# Designing a minibinder for a Nitrospira CheW-like protein

How can a small helical protein cover a surface that mixes oily side chains with polar groups? Burying hydrocarbon is favorable, but every amide or charge that loses its water needs a new partner. This is the problem posed by our target, a CheW-like domain-containing protein from Nitrospira.

Target sequence: MSLRGHGVASAVHVPIERFLIVGIAGQQFALFAELVQGLLTMEECGSSDILTVHGQEYPSLDLRGRLGLAHVDNGAETRTVLVAQAGIHACIRVDRVYGLHEVERTRVLPLPGQFRSEERSWYVGLILYGEGVAVGLHSKWLLSGATEGASGLLNQSHRLPLRLSDTSDRMEKGIVC

Starting binder, 63 residues in three helices: MKKYRSKEGRRKIRRKLIRLFVKLLMVDSFEDFKKYKKELEELIKESGDDFKSMLKILFRLLQ

Predicted structure:
Amino acid sequence: MSLRGHGVASAVHVPIERFLIVGIAGQQFALFAELVQGLLTMEECGSSDILTVHGQEYPSLDLRGRLGLAHVDNGAETRTVLVAQAGIHACIRVDRVYGLHEVERTRVLPLPGQFRSEERSWYVGLILYGEGVAVGLHSKWLLSGATEGASGLLNQSHRLPLRLSDTSDRMEKGIVC
Amino acid sequence: MKKYRSKEGRRKIRRKLIRLFVKLLMVDSFEDFKKYKKELEELIKESGDDFKSMLKILFRLLQ
């Protein structure tokens, strides 16, 4: 279709999606770039259960646990990804960030119809980027955990609504970008 | 030497993964589905650490 509209193949409009590629437990996942509000190092934010950045709270979302992936200690490459959509905010700790990638939509492979479990609704499909492949995550599914997590944090948290951390609840205070 | 084999091995596994995923998208028989599910199990064994979690997720989705 678009080939007729313009000067041809070089002018063909191919839809582009932008993804942030992150690593969790040795596996690459793709987040839609428009969800991403920022990236913080562990030094900038520590391991608080709720971050406040410019007056906005970003409750922690346990993506690793929701995906059923093993817990591992994070190294110096650990990053906290701030995400937001439709007024819902969260932060997600990942083992590393591989970068922001523009991907032609034709390189987003949908899940086969034979995948029947409820979990299939979590994933966009496979994202083929450069020499890599990542599992794409649906934004609504991703952020639905923040709504549930925020509620759970209020019910189970005892300190400054922060917690669930290993180090000990370490320095939840002062963690602000 | 090790990094060169690791790079080549990773590309090979990725290619097999993509080809298998496409086969699953196009599958139209239970017999072929069982065949591709077995191919996925073998790919999990072959992949080492590079794609292990992704391959396990896909296997879990196949029920």
């Amino acid at each position: 279709m678009s080939l007729r509209g313009h000067g041809v193949a070089s002018a063909v409009h191919v839809p582009i999606e932008r993804f942030l590629i992150v690593g969790i437990a040795g596996q690459q996942f793709a987040l839609f770039a428009e969800l991403v509000q920022g990236l913080l190092t562990m030094e900038e934010c520590g391991s608080s259960d709720i971050l406040t950045v410019h007056g906005q709270e970003y409750p922690s979302l346990d993506l690793r646990g929701r995906l059923g992936l093993a817990h591992v200690d994070n190294g110096a490459e650990t990053r906290t990804v701030l995400v937001a959509q439709a007024g819902i905010h969260a932060c997600i700790r990942v083992d590393r960030v591989y970068g922001l990638h523009e991907v032609e939509r034709t390189r987003v492979l949908p899940l086969p119809g034979q995948f029947r479990s409820e979990e299939r609704s979590w994933y966009v499909g496979l994202i083929l980027y450069g020499e890599g492949v990542a599992v794409g995550l649906h934004s609504k599914w991703l952020l639905s955990g923040a709504t549930e997590g925020a509620s759970g944090l209020l019910n189970q948290s005892h300190r400054l609504p922060l917690r669930l951390s290993d180090t000990s609840d370490r320095m939840e205070k002062g963690i602000v970008c | 030497m090790k990094k060169y084999r690791s790079k080549e091995g990773r590309r090979k596994i990725r290619r097999k993964l993509i080809r298998l995923f496409v086969k699953l998208l196009m599958v139209d028989s239970f017999e072929d589905f069982k065949k591709y599910k077995k191919e996925l199990e073998e790919l999990i064994k072959e992949s080492g650490d590079d794609f292990k979690s992704m391959l396990k997720i896909l296997f879990r989705l196949l029920q």

The target's strands and loops present nonpolar residues such as Leu109, Pro112, Phe115, Leu126 and Val133, alongside the polar Gln27, Gln114, Glu119 and Glu131. The binder meets them mainly with helices 1 and 3.

All structures and binding effects here come from computer models of the interface, not from measurements. Each round mutates the reference, meaning the best design so far, which is initially the starting binder.

## Round 1: Leu58 to Lys

Leu58, in the binder's helix 3, rests against the target's Phe115. Replacing it with Lys is predicted to diminish binding sharply, and the model finds no reliable bound arrangement. The likely cause is the cost of placing a charge against a nonpolar surface.

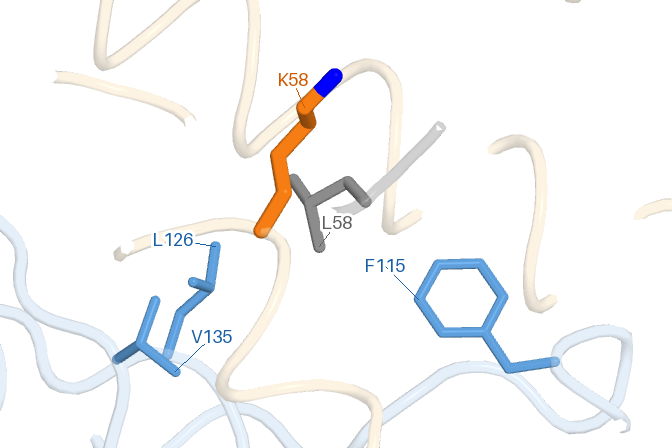
Leu58 to Lys overlaid on the reference pose, with the old side chain gray, the new one orange, and target Phe115, Leu126 and Val135 blue. Throughout, dashed lines are the polar contacts of just the one model drawn; the discussion ignores those that don't recur across predictions.

## Round 2: Leu25 to Val, Met54 to Phe

Binder Leu25, in helix 1, touches target Pro110 and Pro112. Met54, in helix 3, lies against target Gln27, Val133, Ala134 and Val135, and its backbone hydrogen-bonds to Gln27.

By the model, the double mutant is less likely to bind. Its placement is uncertain. A rigid ring may fit poorly where flexible Met sits, but the two mutations are not separated.

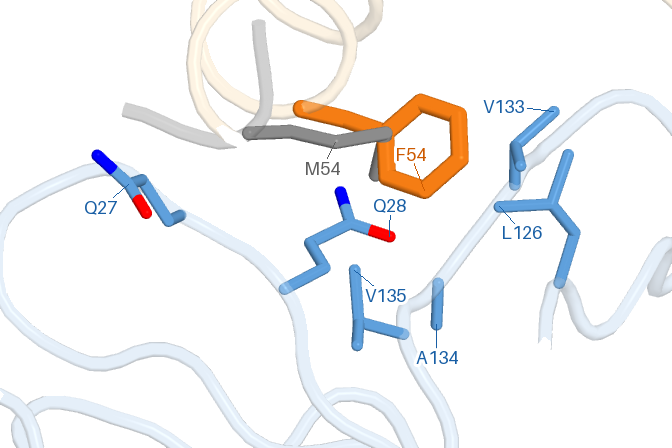
Met54 to Phe near target Gln27, Val133, Ala134 and Val135.

## Round 3: Ser53 to Lys, Met54 to Phe

The same Phe now accompanies a mutation of binder Ser53, which hydrogen-bonds to the backbone of target Ala25 and touches Gln27. The pair is predicted to diminish binding greatly, leaving no trustworthy pose. Two setbacks with Phe54 cast suspicion on the ring, although losing the serine's hydrogen bond could contribute.

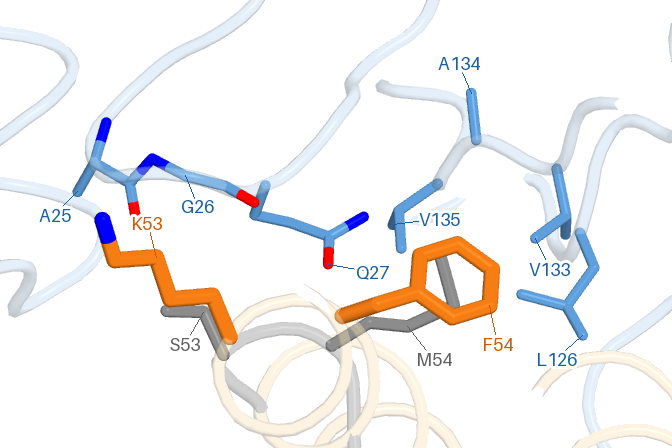
Ser53 to Lys and Met54 to Phe, overlaid near target Ala25, Gln27 and Val133.

## Round 4: Arg14 to Leu, Leu17 to Gln

In helix 1, Arg14 hydrogen-bonds to the backbone of target Glu131 and lies along Glu131, Gly132 and Val133. Binder Leu17 only grazes Val133.

The model rates this variant far less likely to bind and cannot place it reliably. Leu has no side-chain donor to replace that of Arg, while Gln makes a nonpolar position polar; either might matter.

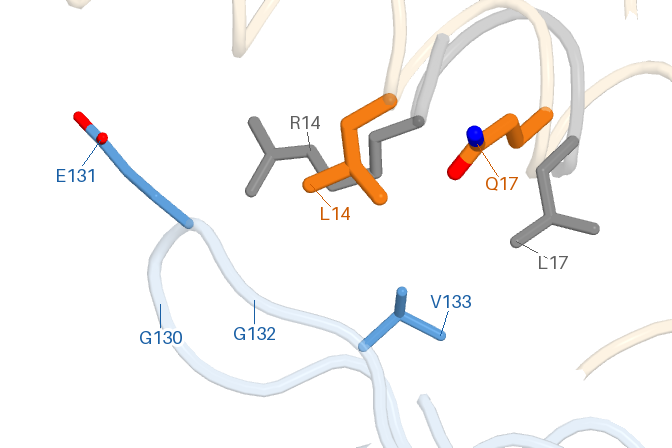
Arg14 to Leu and Leu17 to Gln, overlaid near target Glu131, Gly132 and Val133.

## Round 5: Leu55 to Phe

Leu55, in helix 3, has no lasting contact with the target. Phe here is predicted to boost binding greatly, and this design becomes the reference.

The ring reaches target Val133, and the binder shifts. In helix 1, Ile18 now meets Val133, while Val22 and Leu25 meet target Leu109. Binder Arg14 gives up its hydrogen bond and its packing against Glu131 and Gly132. The larger side chain plausibly favors a pose that buries more nonpolar surface, so its benefit may extend well beyond its own contact.

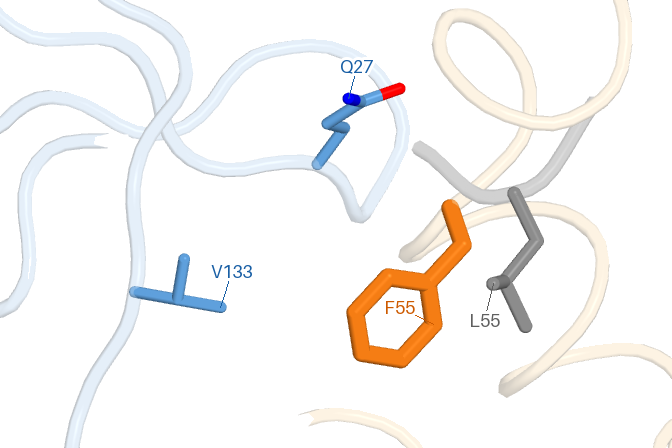
Leu55 to Phe beside target Gln27 and Val133.

## Round 6: Val22 to Leu, Phe55 to Lys

Binder Val22 sits against target Leu109 and Leu128, and the new Phe55 against Val133. With both mutated, binding is much less likely by the model, and no dependable pose emerges. Lys may bring charge onto the oily strand, or the longer Leu may crowd its neighbors.

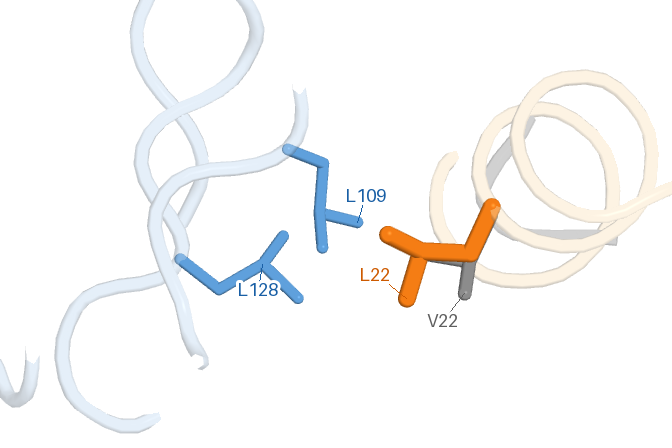
Val22 to Leu, overlaid near target Leu109 and Leu128.

## Round 7: Met26 to Ile, Lys56 to Thr

Met26, in helix 1, makes no consistent target contact. Lys56, in helix 3, touches target Leu69 and hydrogen-bonds through its backbone to Gln27.

These mutations are predicted to diminish binding strongly. Yet Thr56 keeps both interactions, Ile26 remains uninvolved, and binder Ile57 even gains a contact with Leu69. The contacts do not explain this loss.

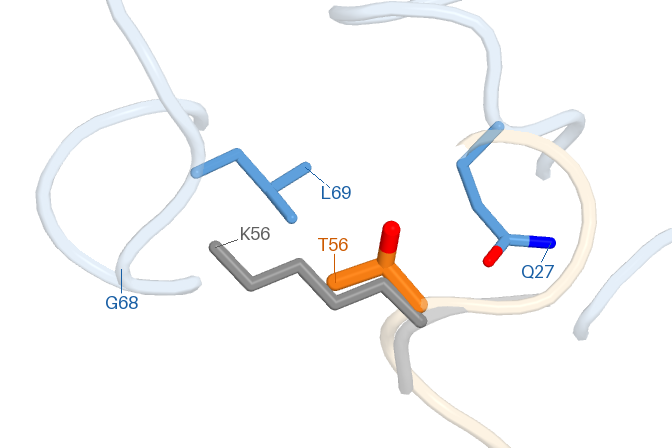
Lys56 to Thr with target Gln27, Gly68 and Leu69.

## Round 8: Met54 to Val, Leu61 to Val

Since the shift, binder Met54 only brushes target Gly26 and Gln27. Leu61, farther along helix 3, nestles against target Phe115, Glu119 and Tyr123.

The variant is far less likely to bind, by the model, and lacks a credible pose. Val is shorter and branches at its beta carbon, so it could cost both reach and helix stability.

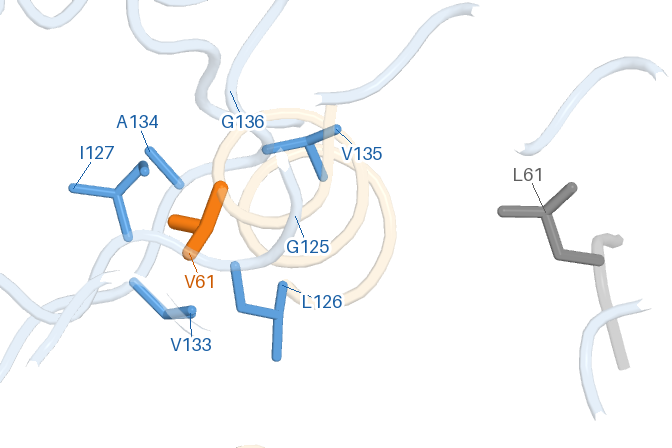
Leu61 to Val, overlaid with target Leu126, Val133 and Val135.

## Round 9: Met54 to Ile

Here binder Met54, with its light touch on target Gly26 and Gln27, changes alone. Ile is predicted to diminish binding severely, with no well-defined complex. Such slight contacts cannot account for the result. Perhaps the position needs a flexible, unbranched, nonpolar chain, which would also fit the Phe and Val variants.

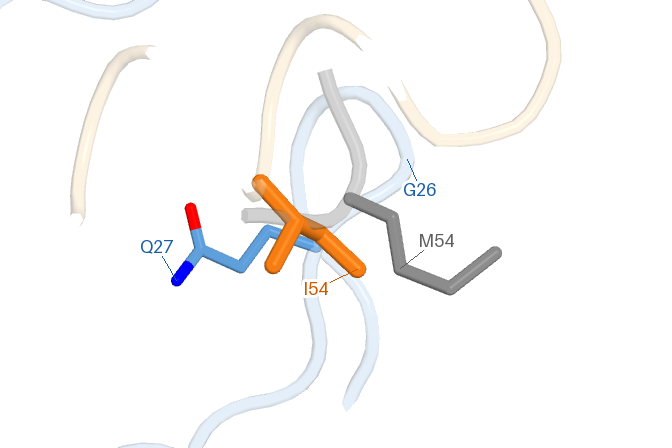
Met54 to Ile, overlaid near target Gly26 and Gln27.

## Round 10: Ser53 to Asn, Phe55 to His

Binder Ser53 now skims target Ala25, Gly26 and Gln27, while Phe55 covers Val133. The model finds the mutant much less likely to bind and leaves its position unresolved. His keeps a ring but is more polar, probably a poor match for valine, though Asn may share responsibility.

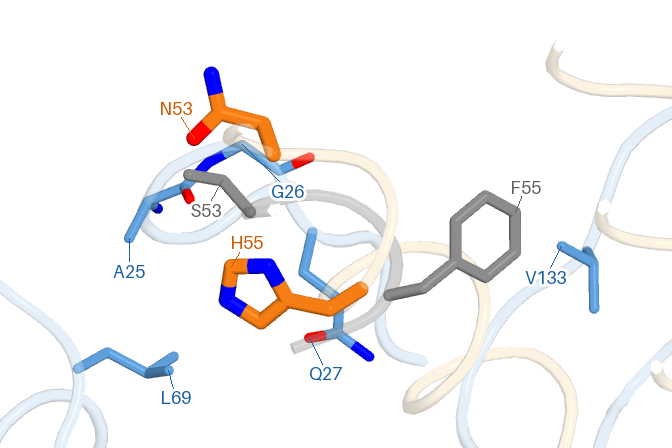
Ser53 to Asn and Phe55 to His, overlaid near target Ala25, Gln27 and Val133.

## Round 11: Met54 to Gln, Ile57 to His

Binder Met54 is marginal to the interface, whereas Ile57 presses against target Gln27, Phe29 and Tyr123 and makes a backbone hydrogen bond to Gln27. Together the mutations are predicted to diminish binding heavily. No reliable contacts can be read, but added polarity plausibly weakens a helix face that meets aromatic rings.

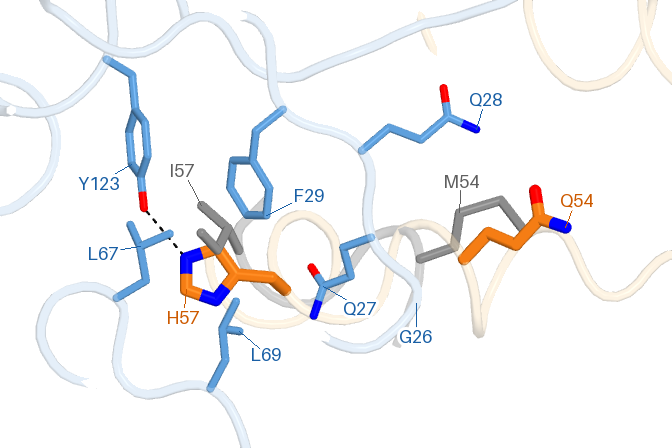
Met54 to Gln and Ile57 to His with target Gln27, Phe29 and Tyr123.

## Round 12: Ser53 to Lys, Leu62 to Tyr

Binder Ser53 lightly touches the target around Gly26, and Leu62, near the end of helix 3, leans on target Phe115. Binding becomes far less likely by the model, which settles on no clear pose. Tyr may be too bulky beside Phe115, although this round cannot separate its effect from that of Lys.

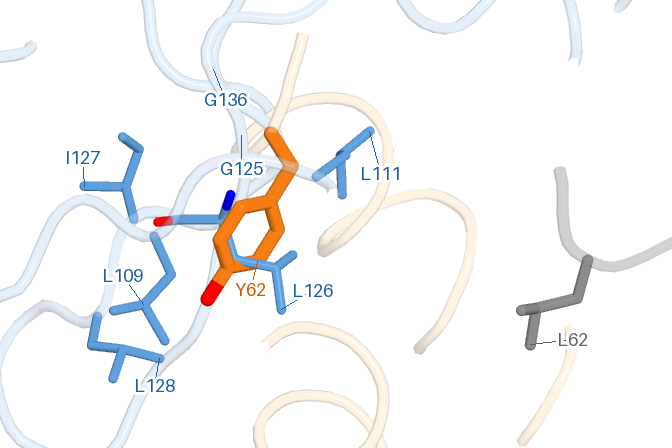
Leu62 to Tyr, overlaid with target Leu109, Leu111 and Leu126.

## Round 13: Phe33 to Glu, Phe55 to Thr

Phe33, in helix 2, contacts target Gln114 and Phe115, while binder Phe55 contacts Val133. Removing both rings is predicted to diminish binding drastically, and the binder has no secure placement. Smaller, polar replacements presumably cover these patches poorly, but their shares of the loss are unknown.

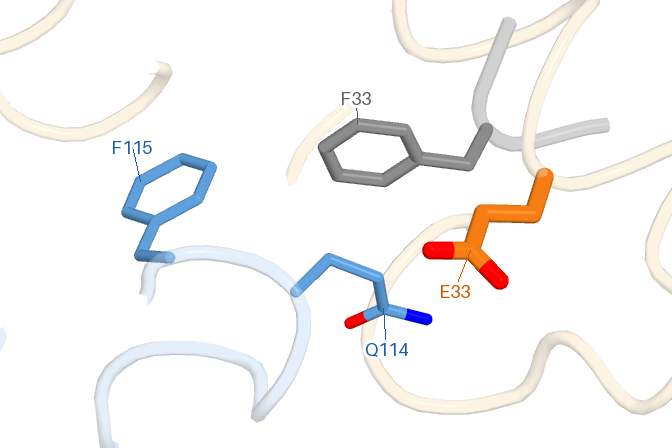
Phe33 to Glu beside target Gln114 and Phe115.

## Round 14: Leu25 to Val, Phe30 to Asp

Binder Leu25 now touches target Leu109, Leu111, Pro112, Phe115 and Leu126. Phe30, in helix 2, has no regular partner on the target. The pair is predicted to boost binding, and both mutations join Phe55 in the reference.

Val25 keeps all those contacts except Leu111, and Asp30 hydrogen-bonds to target Gln114. Binder Ile18, Met26 and Leu58 gain contacts with target Gly132, Leu109 and Val135, respectively. Meanwhile, binder Phe55 leaves Val133, and Ile57 stops packing against Gln27.

A carboxylate suits the glutamine amide, and a smaller residue 25 may let the helices resettle, but neither mutation can take sole credit. Val25 also appears in round 2, so a mutation in a losing pair can still belong in a better design.

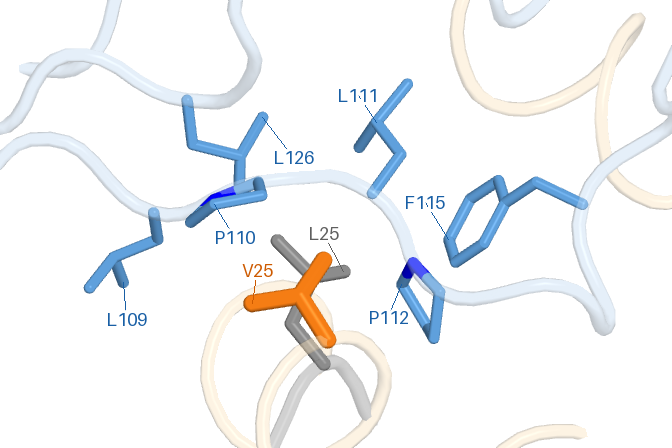
Leu25 to Val among target Leu109, Leu111, Pro112, Phe115 and Leu126.

## Round 15: Lys34 to Glu

Lys34, in helix 2, makes no sustained target contact. Reversing its charge leaves predicted binding essentially unchanged, and the reference keeps Lys. Glu finds no partner either, suggesting that charge matters little here.

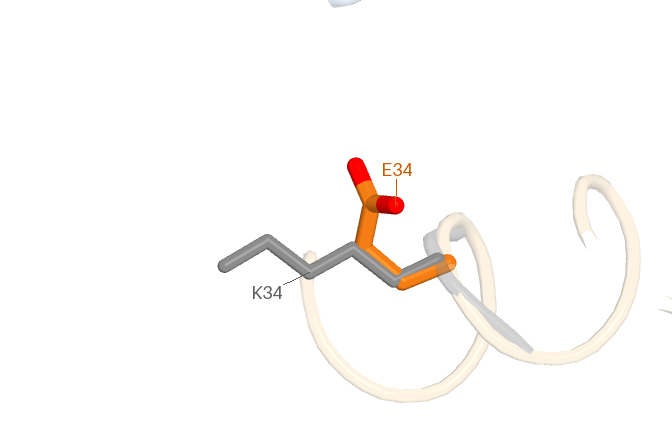
Lys34 to Glu, with no target residue near enough to draw.

## Round 16: Leu58 to Tyr

Binder Leu58 now rests on the target's strand residues Leu126 and Val135. With Tyr, the design is much less likely to bind, by the model.

Tyr keeps both contacts and adds Val133, while binder Ile57 and Leu61 gain target Gln27 and Leu111. Contacts alone thus fail to explain the result. Burying the hydroxyl may be costly, consistent with a dislike of polar groups suggested by Lys in round 1.

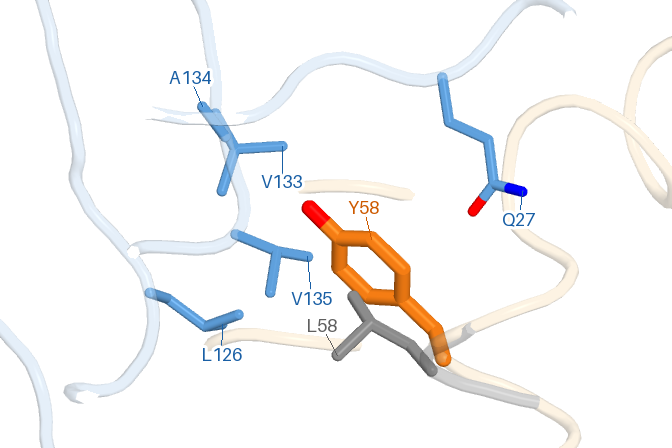
Leu58 to Tyr with target Leu126, Val133 and Val135.

## Round 17: Ser53 to Lys

Binder Ser53 now just grazes target Gln27. By the model, the Lys variant is about as likely to bind, so Ser stays. Lys only skims Ala25, Gly26 and Gln27, probably leaving its charge in water. This points toward Phe54 and Tyr62 as the liabilities in rounds 3 and 12, though those rounds use earlier references.

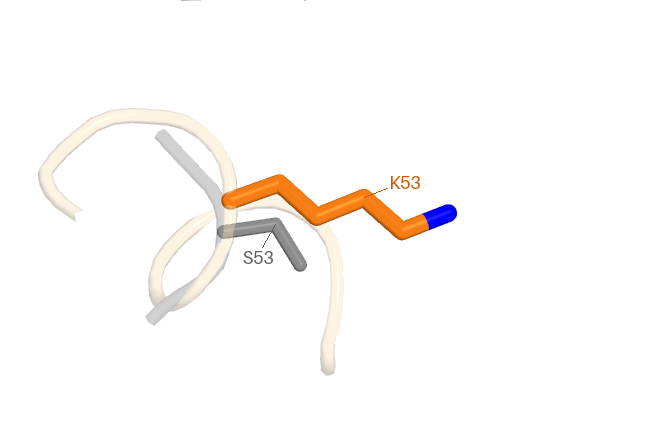
Ser53 to Lys, with no target residue close enough to be shown.

## Round 18: Arg60 to Asn, Leu62 to Trp

Arg60, in helix 3, forms a salt bridge with target Glu119 and a hydrogen bond to the backbone of Leu67. Binder Leu62 touches Phe115. These mutations are predicted to diminish binding greatly.

Asn60 loses both interactions, making a backbone hydrogen bond to target Arg116 instead, while Trp62 stays on Phe115. Binder Leu24 and Ile57 gain contacts with Phe115 and Gln27, and Met26 loses Leu109. The missing charge pair is a plausible cause, as is the bulk of Trp.

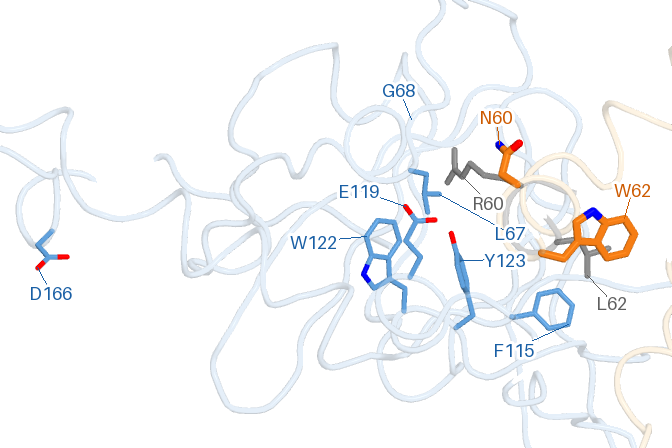
Arg60 to Asn and Leu62 to Trp with target Leu67, Phe115 and Glu119.

## What this target wants from a binder

The best design comes from round 14 and carries Leu25 to Val, Phe30 to Asp and Leu55 to Phe. By the model, it is far more likely to bind than the start, and its interface is confidently predicted.

Final sequence: MKKYRSKEGRRKIRRKLIRLFVKLVMVDSDEDFKKYKKELEELIKESGDDFKSMFKILFRLLQ

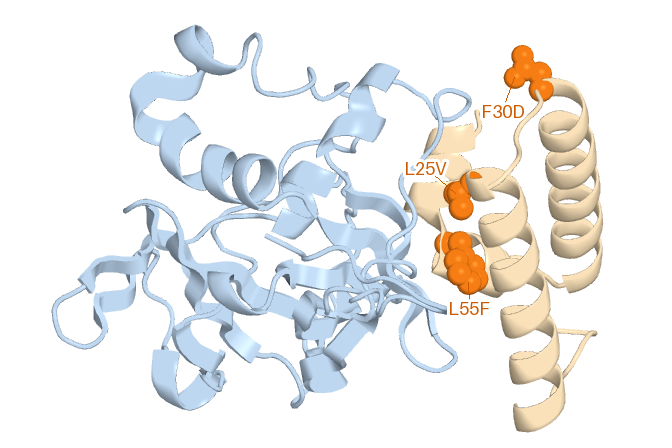
The final complex, with the target pale blue, the binder pale orange, and side chains that differ from the start as orange spheres.

The predictions favor a closely fitted nonpolar face. On helix 1, Ile18 covers target Gly132 and Val133, while Val22, Val25 and Met26 gather around target Leu109. On helix 3, Ile57 meets target Phe29 and Tyr123, and Leu58 meets Leu126 and Val135. The target's Phe115 is enclosed by binder Val25, Phe33, Leu61 and Leu62. Flexible Met54 and aromatic Phe55 are also favored, although neither holds a firm target contact in the final model.

Polar groups appear useful where they have partners: binder Asp30 with target Gln114, Arg60 with target Glu119 and the Leu67 backbone, and the binder's backbone at 56 and 57 with target Gln27. Binder positions 34 and 53 tolerate the charge changes tried.

The predictions argue most directly against Lys or Tyr at binder position 58 and Ile at 54. Less certainly, because the evidence comes from paired mutations, they disfavor polar residues at 33, 55 and 57, loss of Arg at 60, a shorter chain at 61, and large rings at 62.